The binder covers a stretch of exposed strands and loops on its target, an HPr-rel-A system PqqD family protein from Actinomycetes, and reaches onto the neighbouring helices. It is a 94-residue minibinder that meets this surface mainly through two helices and a short strand with its flanking loops.

Target sequence, possibly one domain of the protein: MALRFATDVSTASTDYGTVLLDQRSGQYWELNPTATLIIEALLAGQDEAAATDAVVAEFDIDRERAQNDVTQLVAELRASGLAA

Starting binder: MEESEEEKEKLLRAAVIAYARAIKDGEYEGPKSDSIYSIHGPPEYPDDIMLSIFKQFGFGEEILEEIREEFPDVETIEEYREKAKEFVKRLLNR

Here is the predicted structure of the unmutated complex.
């Protein structure tokens, strides 16, 4: 199931990491490298399994743990109205 | 697949709105987590993060002060968006 971000949601790279910006609300969030990797994979049209694989490859962590965290991040994005 | 000037202008407007709101309204509800990923908003020090974005467009610290001066009377998100559009037009005409 592919996640789709709202059209007014953007990301920006900064010296301090990636920032997720929501122009509709005027809110923004700071992302750590793990969140950035997940969100950028989903923005590129990859599914949650592919995002999970990317996290496992980059950070060498347990795949079940990575899968659970990706699933929870997607749920948070949908609950906040940042994605559908 | 094209990046456009419209997309760059959209990002600049989004950053102006986000900074203006962060300095006035403070914390807001949204995704937060302390797992292997983290999402935090807004950070305690928005100046550093937003300045990093504004520098990508060729602007310096003066933009932060201008936003602090021009946005205190704004109350609604629609007002933020309208004022940010006007502000960004002036920036791009400098």
């Amino acid at each position: 199931m592919a996640l789709r971000f709202a059209t007014d949601v953007s990301t920006a790279s900064t010296d301090y990491g990636t920032v997720l910006l929501d122009q509709r609300s005027g809110q923004y969030w700071e992302l750590n490298p793990t969140a950035t990797l997940i969100i950028e994979a989903l923005l590129a049209g990859q599914d949650e399994a592919a995002a999970t694989d990317a996290v496992v490859a980059e950070f060498d962590i347990d795949r079940e743990r990575a899968q659970n965290d990706v699933t929870q991040l997607v749920a948070e994005l949908r609950a906040s109205g940042l994605a559908a | 697949m094209e990046e456009s000037e419209e997309e760059k202008e959209k990002l600049l407007r989004a950053a102006v709105i986000a900074y203006a709101r962060a300095i006035k309204d403070g914390e807001y509800e949204g995704p937060k987590s302390d797992s292997i990923y983290s999402i935090h908003g807004p950070p305690e020090y928005p100046d550093d993060i937003m300045l990093s974005i504004f520098k990508q467009f060729g602007f310096g610290e003066e933009i932060l002060e201008e936003i602090r001066e021009e946005f205190p009377d704004v109350e609604t998100i629609e007002e933020y968006r309208e004022k940010a559009k006007e502000f960004v037009k002036r920036l791009l005409n400098r």

All structures and outcomes here are computed, and none has been confirmed by experiment. Each variant is made from, and compared with, the parent sequence, meaning the best design so far. Mutations carry forward only when a variant becomes the new parent.

Problem: True or false: Y28F, P42W and S52T together would boost the binder's predicted affinity.

Solution: False; predicted affinity stays level. Binder Tyr28, in a loop, lies against target Gln27, Tyr28 and Trp29 and hydrogen-bonds to the target backbone. Phenylalanine lacks the hydroxyl and keeps no steady contact. Binder Trp42 only grazes the target, and Thr52 loses a hydrogen bond to target Asp15. New packing elsewhere may compensate.

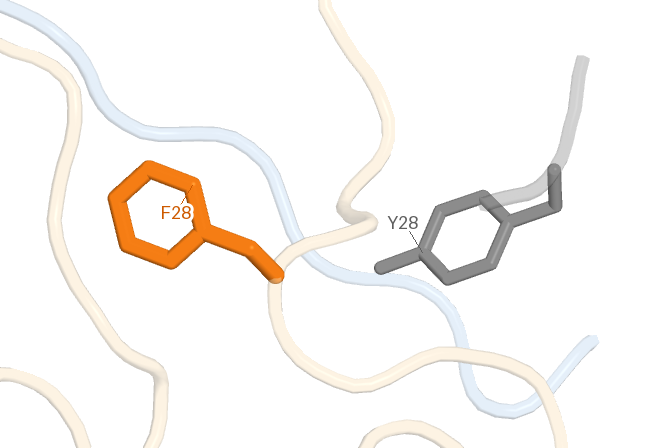
Y28F with the old binder overlaid on the new pose, the old side chain gray and the new orange; target residues, otherwise blue, are too distant to appear. Throughout, dashed lines are the polar contacts of just the one model drawn; the text goes by what most predictions agree on, which may be fewer bonds.

Problem: If you try S52W, what outcome for binding do you anticipate?

Solution: Essentially no predicted change. In the binder's second helix, tryptophan trades serine's hydrogen bond to the target Asp15 backbone for broader packing along target Ser13 to Asp15, apparently an even exchange.

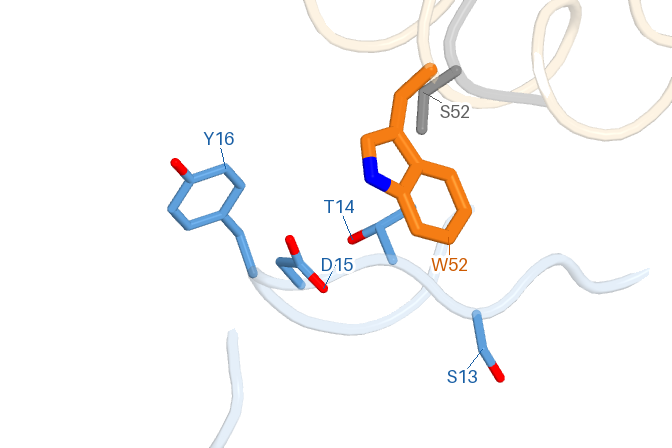
S52W beside target Ser13, Thr14, Asp15 and Tyr16.

Problem: Were the binder to carry A14L, Y28R and H40Q, how would it fare against the parent sequence?

Solution: On par, by prediction. Binder Leu14, in the first helix, touches target Leu21 and Gln23 as alanine does. Binder Gln40 keeps the backbone pairing with target Glu30, while Arg28 gives up most of the tyrosine's contacts.

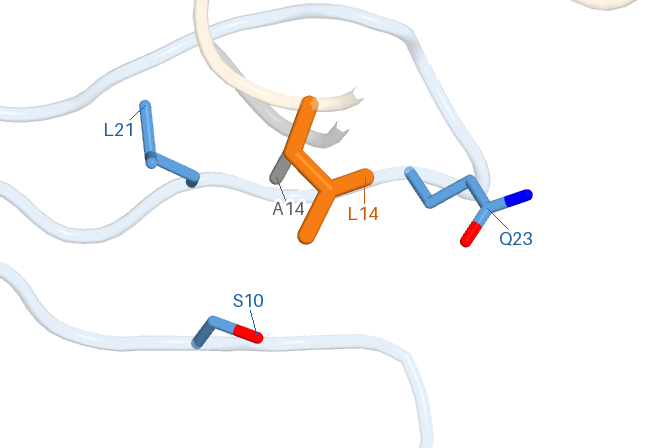
A14L beside target Ser10, Leu21 and Gln23.

Problem: Is the variant with S38T and M50I predicted to be a stronger binder than the parent sequence?

Solution: No, equivalent in the model. Thr38 in the binder's strand keeps the backbone bonds to target Asn32, and Ile50 in the second helix still offers target Tyr28 a hydrophobic partner.

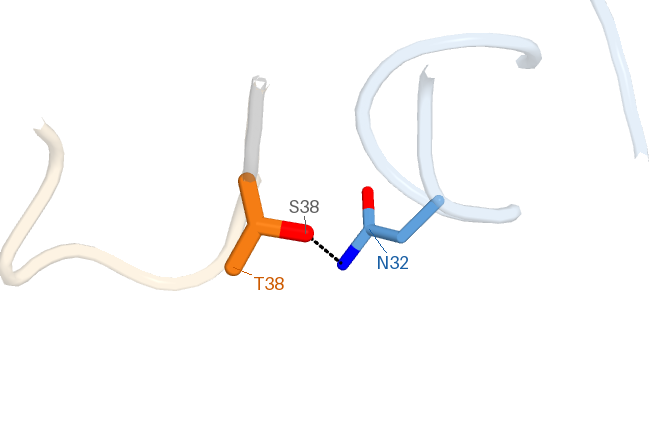
S38T beside target Asn32.

Problem: True or false: I36P, H40G and R68K would raise predicted affinity.

Solution: False; it holds steady. Binder Pro36, which has no backbone NH, loses isoleucine's hydrogen bond to target Thr34 and most of its packing. Binder Gly40 no longer pairs with target Glu30, and Lys68 lies outside the interface. The contacts do not explain why these losses cost so little.

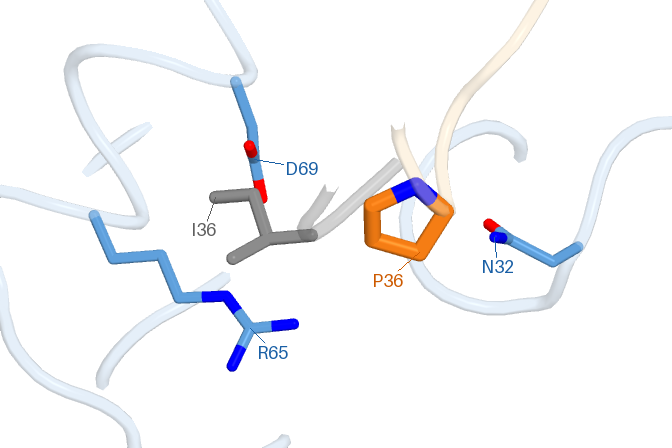
I36P near target Asn32, Arg65 and Asp69, with the old binder overlaid.

Problem: What do you anticipate for binding if you try K10H and D48H?

Solution: About the same predicted binding. Binder His10 gives up lysine's salt bridge to target Asp8 but hydrogen-bonds to target Ser10 and Gln23, which may balance it. Binder His48 rests on target Tyr16, as aspartate does.

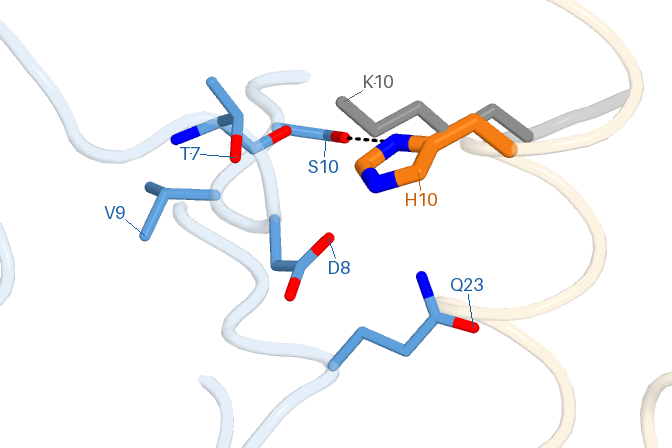
K10H beside target Thr7, Asp8, Ser10 and Gln23.

Problem: Were the binder to carry P42V, how would it compare with the parent sequence?

Solution: It is expected to match it. The binder's loop proline rests on target Tyr28, whereas valine only brushes the ring, suggesting that this contact contributes little.

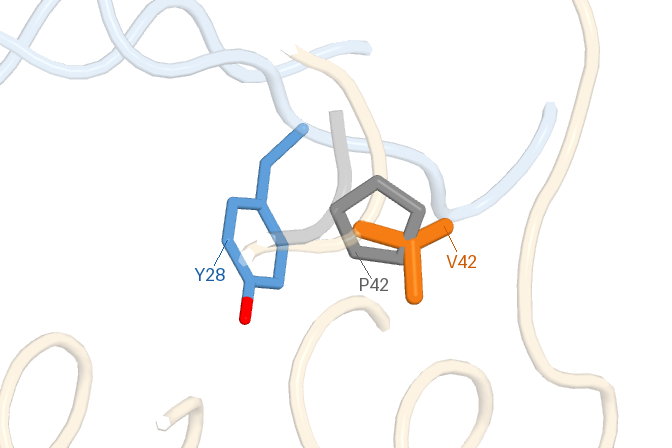
P42V beside target Tyr28.

Problem: Is the variant with Y28N and R81L a stronger binder in the model?

Solution: No, it is predicted to be equivalent. Binder Asn28 loses the tyrosine's contacts, while Leu81, in the fourth helix, settles against target Gln23, which arginine only skims. The binder's loop ring again looks dispensable.

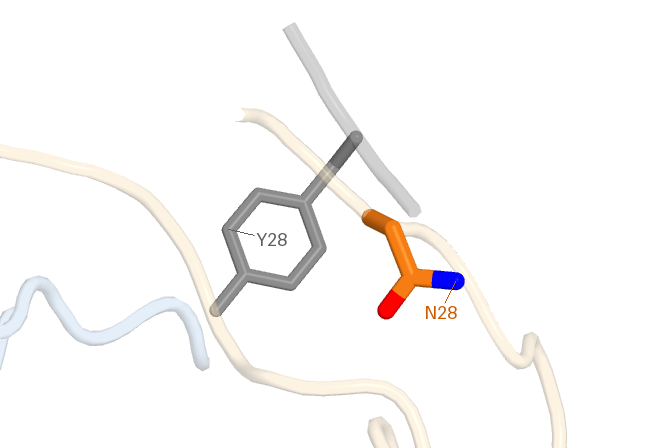
Y28N with the old binder overlaid and no target residue close enough to draw.

Problem: True or false: Y28W would boost predicted affinity.

Solution: False; it stays level. Tryptophan reproduces tyrosine's packing on target Gln27, Tyr28 and Trp29 and its hydrogen bond to the backbone, so the larger ring seems to add nothing.

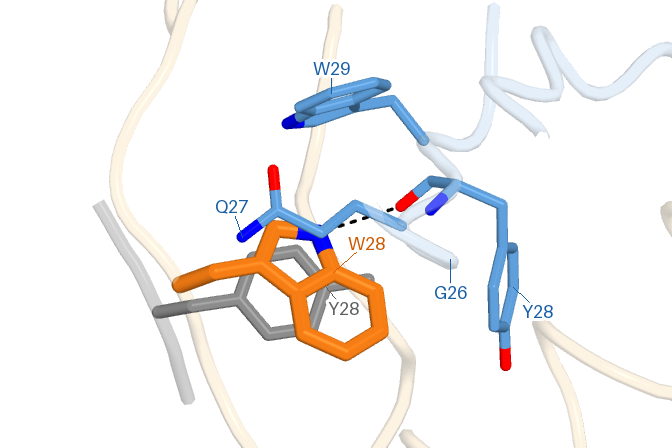
Y28W beside target Gly26, Gln27, Tyr28 and Trp29.

Problem: If you try Y28I and I36V, what outcome do you expect?

Solution: Essentially no change in computed binding. Both smaller side chains cover less of the target. Binder Ile28 retains only target Gln27, and binder Val36 loses target Ile61, Arg65 and Asp69 while adding a backbone hydrogen bond to target Asn32.

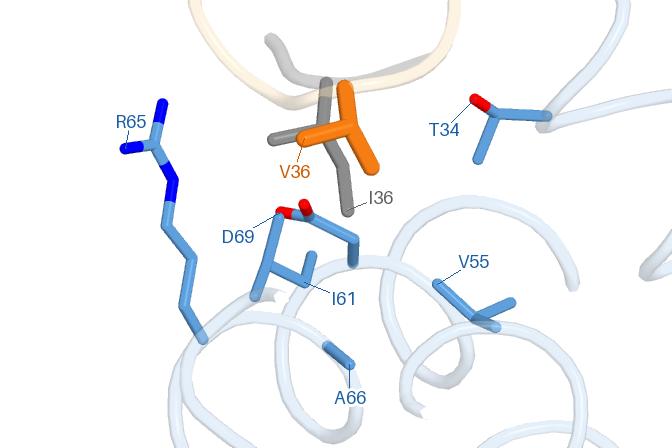
I36V near target Thr34, Ile61, Arg65 and Asp69.

Problem: How would a binder carrying E29I and S35D fare relative to the parent sequence?

Solution: On par, as modelled. Both loop positions sit at the fringe of the interface. Binder Ile29 grazes target Gln27 much as glutamate does, and binder Asp35 loses only a faint touch on target Asp69.

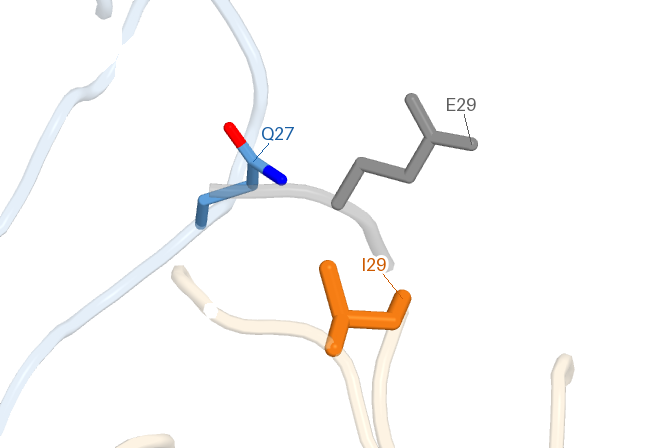
E29I near target Gln27, with the old binder overlaid.

Problem: Is the variant with K10N, I39W and R81F predicted to bind more strongly?

Solution: No, about equally. Trp39 in the binder's strand reaches target Glu76, Leu77 and Leu82, and binder Phe81 meets target Gln23. Binder Asn10, however, loses the salt bridge to target Asp8, so gains and losses may cancel.

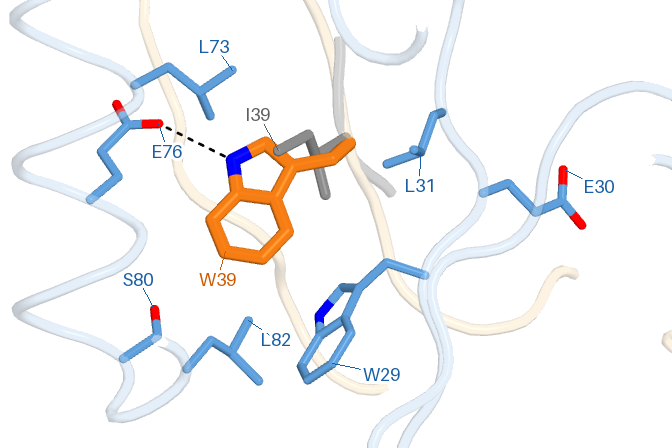
I39W among target Trp29, Leu73, Glu76 and Leu82.

Problem: True or false: K10I, Y28F and I36Y would increase predicted affinity.

Solution: False; it is about unchanged. Binder Ile10 cannot form the salt bridge, Phe28 keeps only target Gln27, and Tyr36 scarcely reaches target Asp69. The contacts leave this tolerance unexplained.

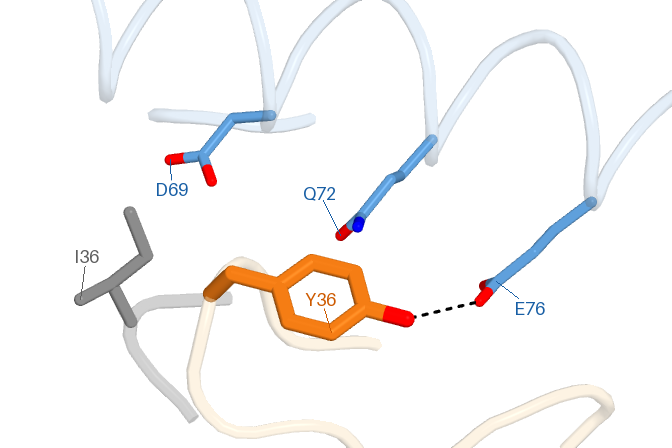
I36Y near target Asp69, Gln72 and Glu76, with the old binder overlaid.

Problem: If you try H40G and P46A, what outcome for binding do you anticipate?

Solution: A predicted improvement, and this variant becomes the parent sequence. The strand pairing shifts by two residues: binder Gly40 pairs with target Tyr28 instead of Glu30, and binder Ser38 takes over target Glu30. Binder Ala46, in the second helix, only brushes the target, as proline does. Glycine's flexibility and the removal of a rigid proline may together permit the shift. H40G brings no gain alongside I36P and R68K, so its context appears to matter.

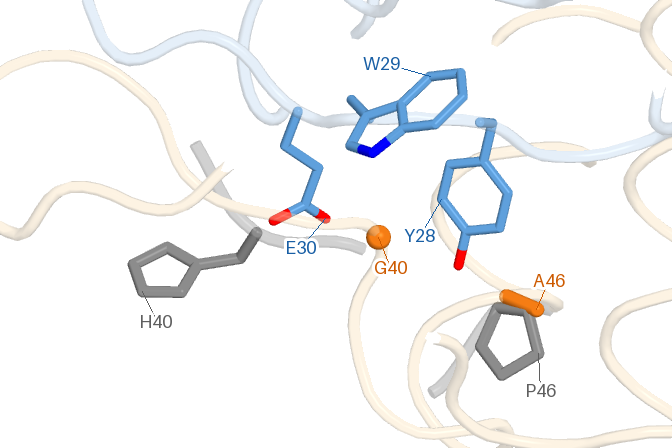
H40G and P46A near target Tyr28, Trp29 and Glu30, with the old binder overlaid.

Problem: Were the binder to carry M1S and I36L, how would it fare against the parent sequence?

Solution: Better, by prediction, and both mutations carry forward. Binder Leu36 pairs backbone to backbone with target Asn32 and lies against target Thr34, Ala35 and Asp69, whereas isoleucine pairs with Ala35. Leucine, branching farther from the backbone, may suit the shifted strand. Binder residue 1 makes no steady contact either way, but neither mutation is tested alone.

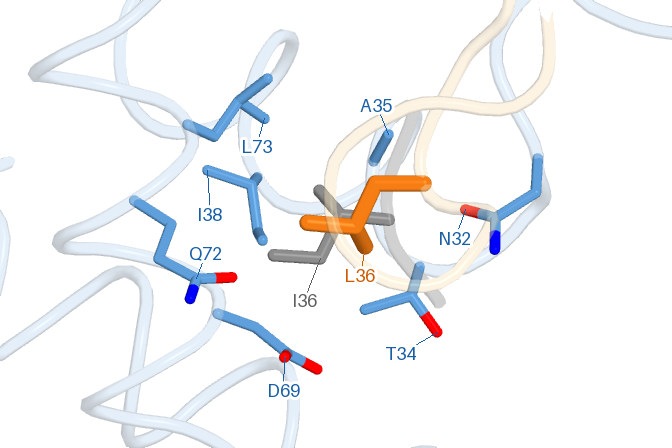
I36L beside target Asn32, Thr34, Ala35 and Asp69.

Problem: Is the S52E variant predicted to be a stronger binder than the parent sequence?

Solution: Yes, stronger in the model, and it becomes the parent. Binder Glu52 keeps serine's packing on target Thr14 but puts a negative charge near target Asp15, which is normally unfavorable. Elsewhere, binder Leu36 gains target Leu73 while binder Tyr37 loses it. The contacts offer no clear reason for the gain.

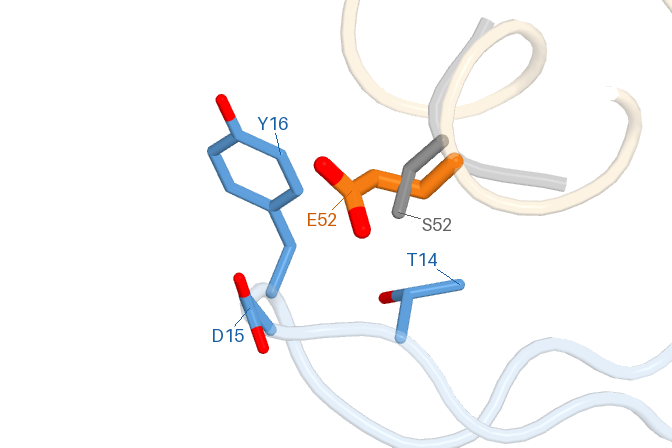
S52E beside target Thr14, Asp15 and Tyr16.

Problem: True or false: L11T, A18T and F59Y would boost predicted affinity.

Solution: True, predicted affinity goes up, and all three join the parent sequence. In the binder's first helix, Ala18 hardly reaches the target, whereas Thr18 fits against target Leu21, Gly26, Gln27 and Tyr28. Binder Thr11 keeps target Ser10 but loses Ala12, and binder Tyr59 makes no steady contact. Filling the gap at position 18 is a plausible cause, though no variant isolates it.

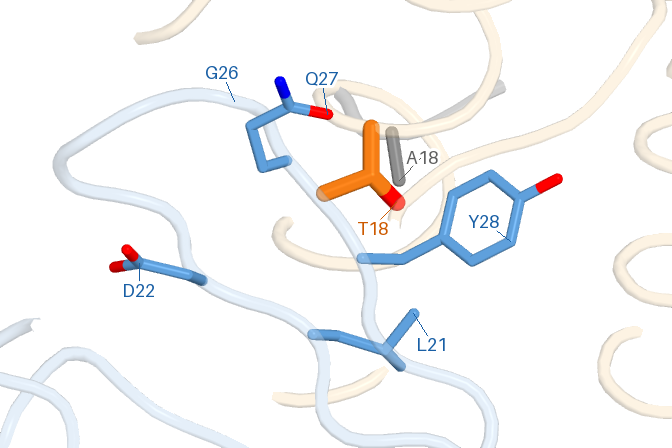
A18T beside target Leu21, Gly26, Gln27 and Tyr28.

Problem: What outcome do you anticipate from R13E, M50F and E52S?

Solution: A predicted decline, so the parent sequence stands. Binder Phe50 touches target Leu21 and Tyr28 as methionine does, but its binder neighbours Ala46 and Ile49 lose packing, perhaps displaced by the rigid ring. Binder Glu13 remains peripheral. E52S undoes an earlier gain and may contribute, even though it removes the like charge beside target Asp15.

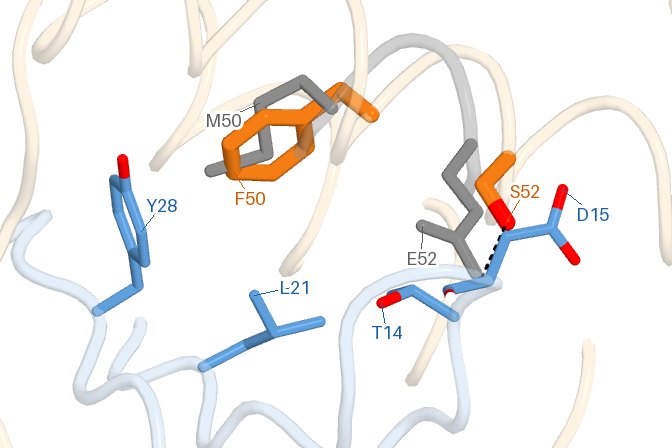
E52S and M50F beside target Thr14, Asp15, Leu21 and Tyr28.

Problem: Were the binder to carry Y37L and M50V, how would it fare against the parent sequence?

Solution: Far worse, by prediction, and neither mutation is kept. Binder Leu37 still lies against target Trp29 and Leu31 but loses Leu73 and has no hydroxyl to bond with target Glu76. The shorter binder Val50 loses target Leu21 and Tyr28 altogether. Either loss could drive the decline. The tolerated M50I, made before the strand shift, keeps contact with target Tyr28, hinting that reach matters here.

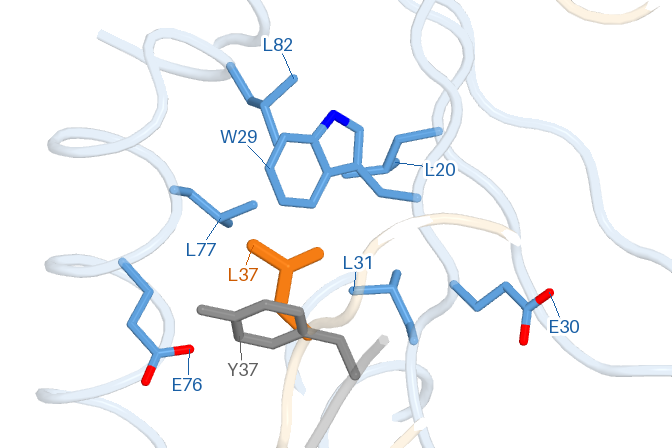
Y37L among target Trp29, Leu31, Glu76, Leu77 and Leu82.

The best design carries M1S, L11T, A18T, I36L, H40G, P46A, S52E and F59Y. It is predicted to bind far better than the starting binder, with a confidently modelled interface.

Final binder: SEESEEEKEKTLRAAVITYARAIKDGEYEGPKSDSLYSIGGPPEYADDIMLEIFKQFGYGEEILEEIREEFPDVETIEEYREKAKEFVKRLLNR

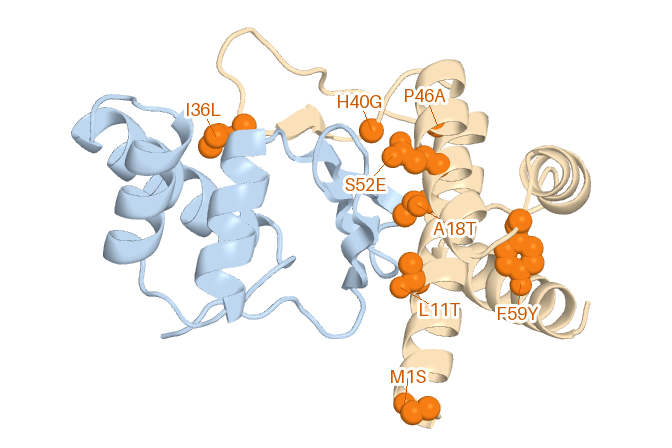
The final complex, with the target pale blue, the binder pale orange and side chains that differ from the start as orange spheres.

The predictions favor a binder that pairs its backbone along the target's strand edge, with binder Leu36, Ser38 and Gly40 opposite target Asn32, Glu30 and Tyr28. This arrangement appears when flexible Gly40 is combined with Ala46. Within it, binder position 37 seems to want an aromatic ring with a hydrogen-bond donor, covering target Trp29, Leu31 and Leu73 while reaching Glu76.

Around target Leu21 and Tyr28, the predictions favor snug packing: a modest side chain such as threonine at binder position 18 and a long, flexible hydrophobic one at 50, supported by binder Ile49 and Ile53. Glutamate is favored over serine at binder position 52, for unclear reasons.

The combinations to avoid are Y37L with M50V, and R13E with M50F and E52S. Varying binder position 28 or simply adding tryptophans brings no predicted gain in the original strand arrangement, the only one in which these changes are tried.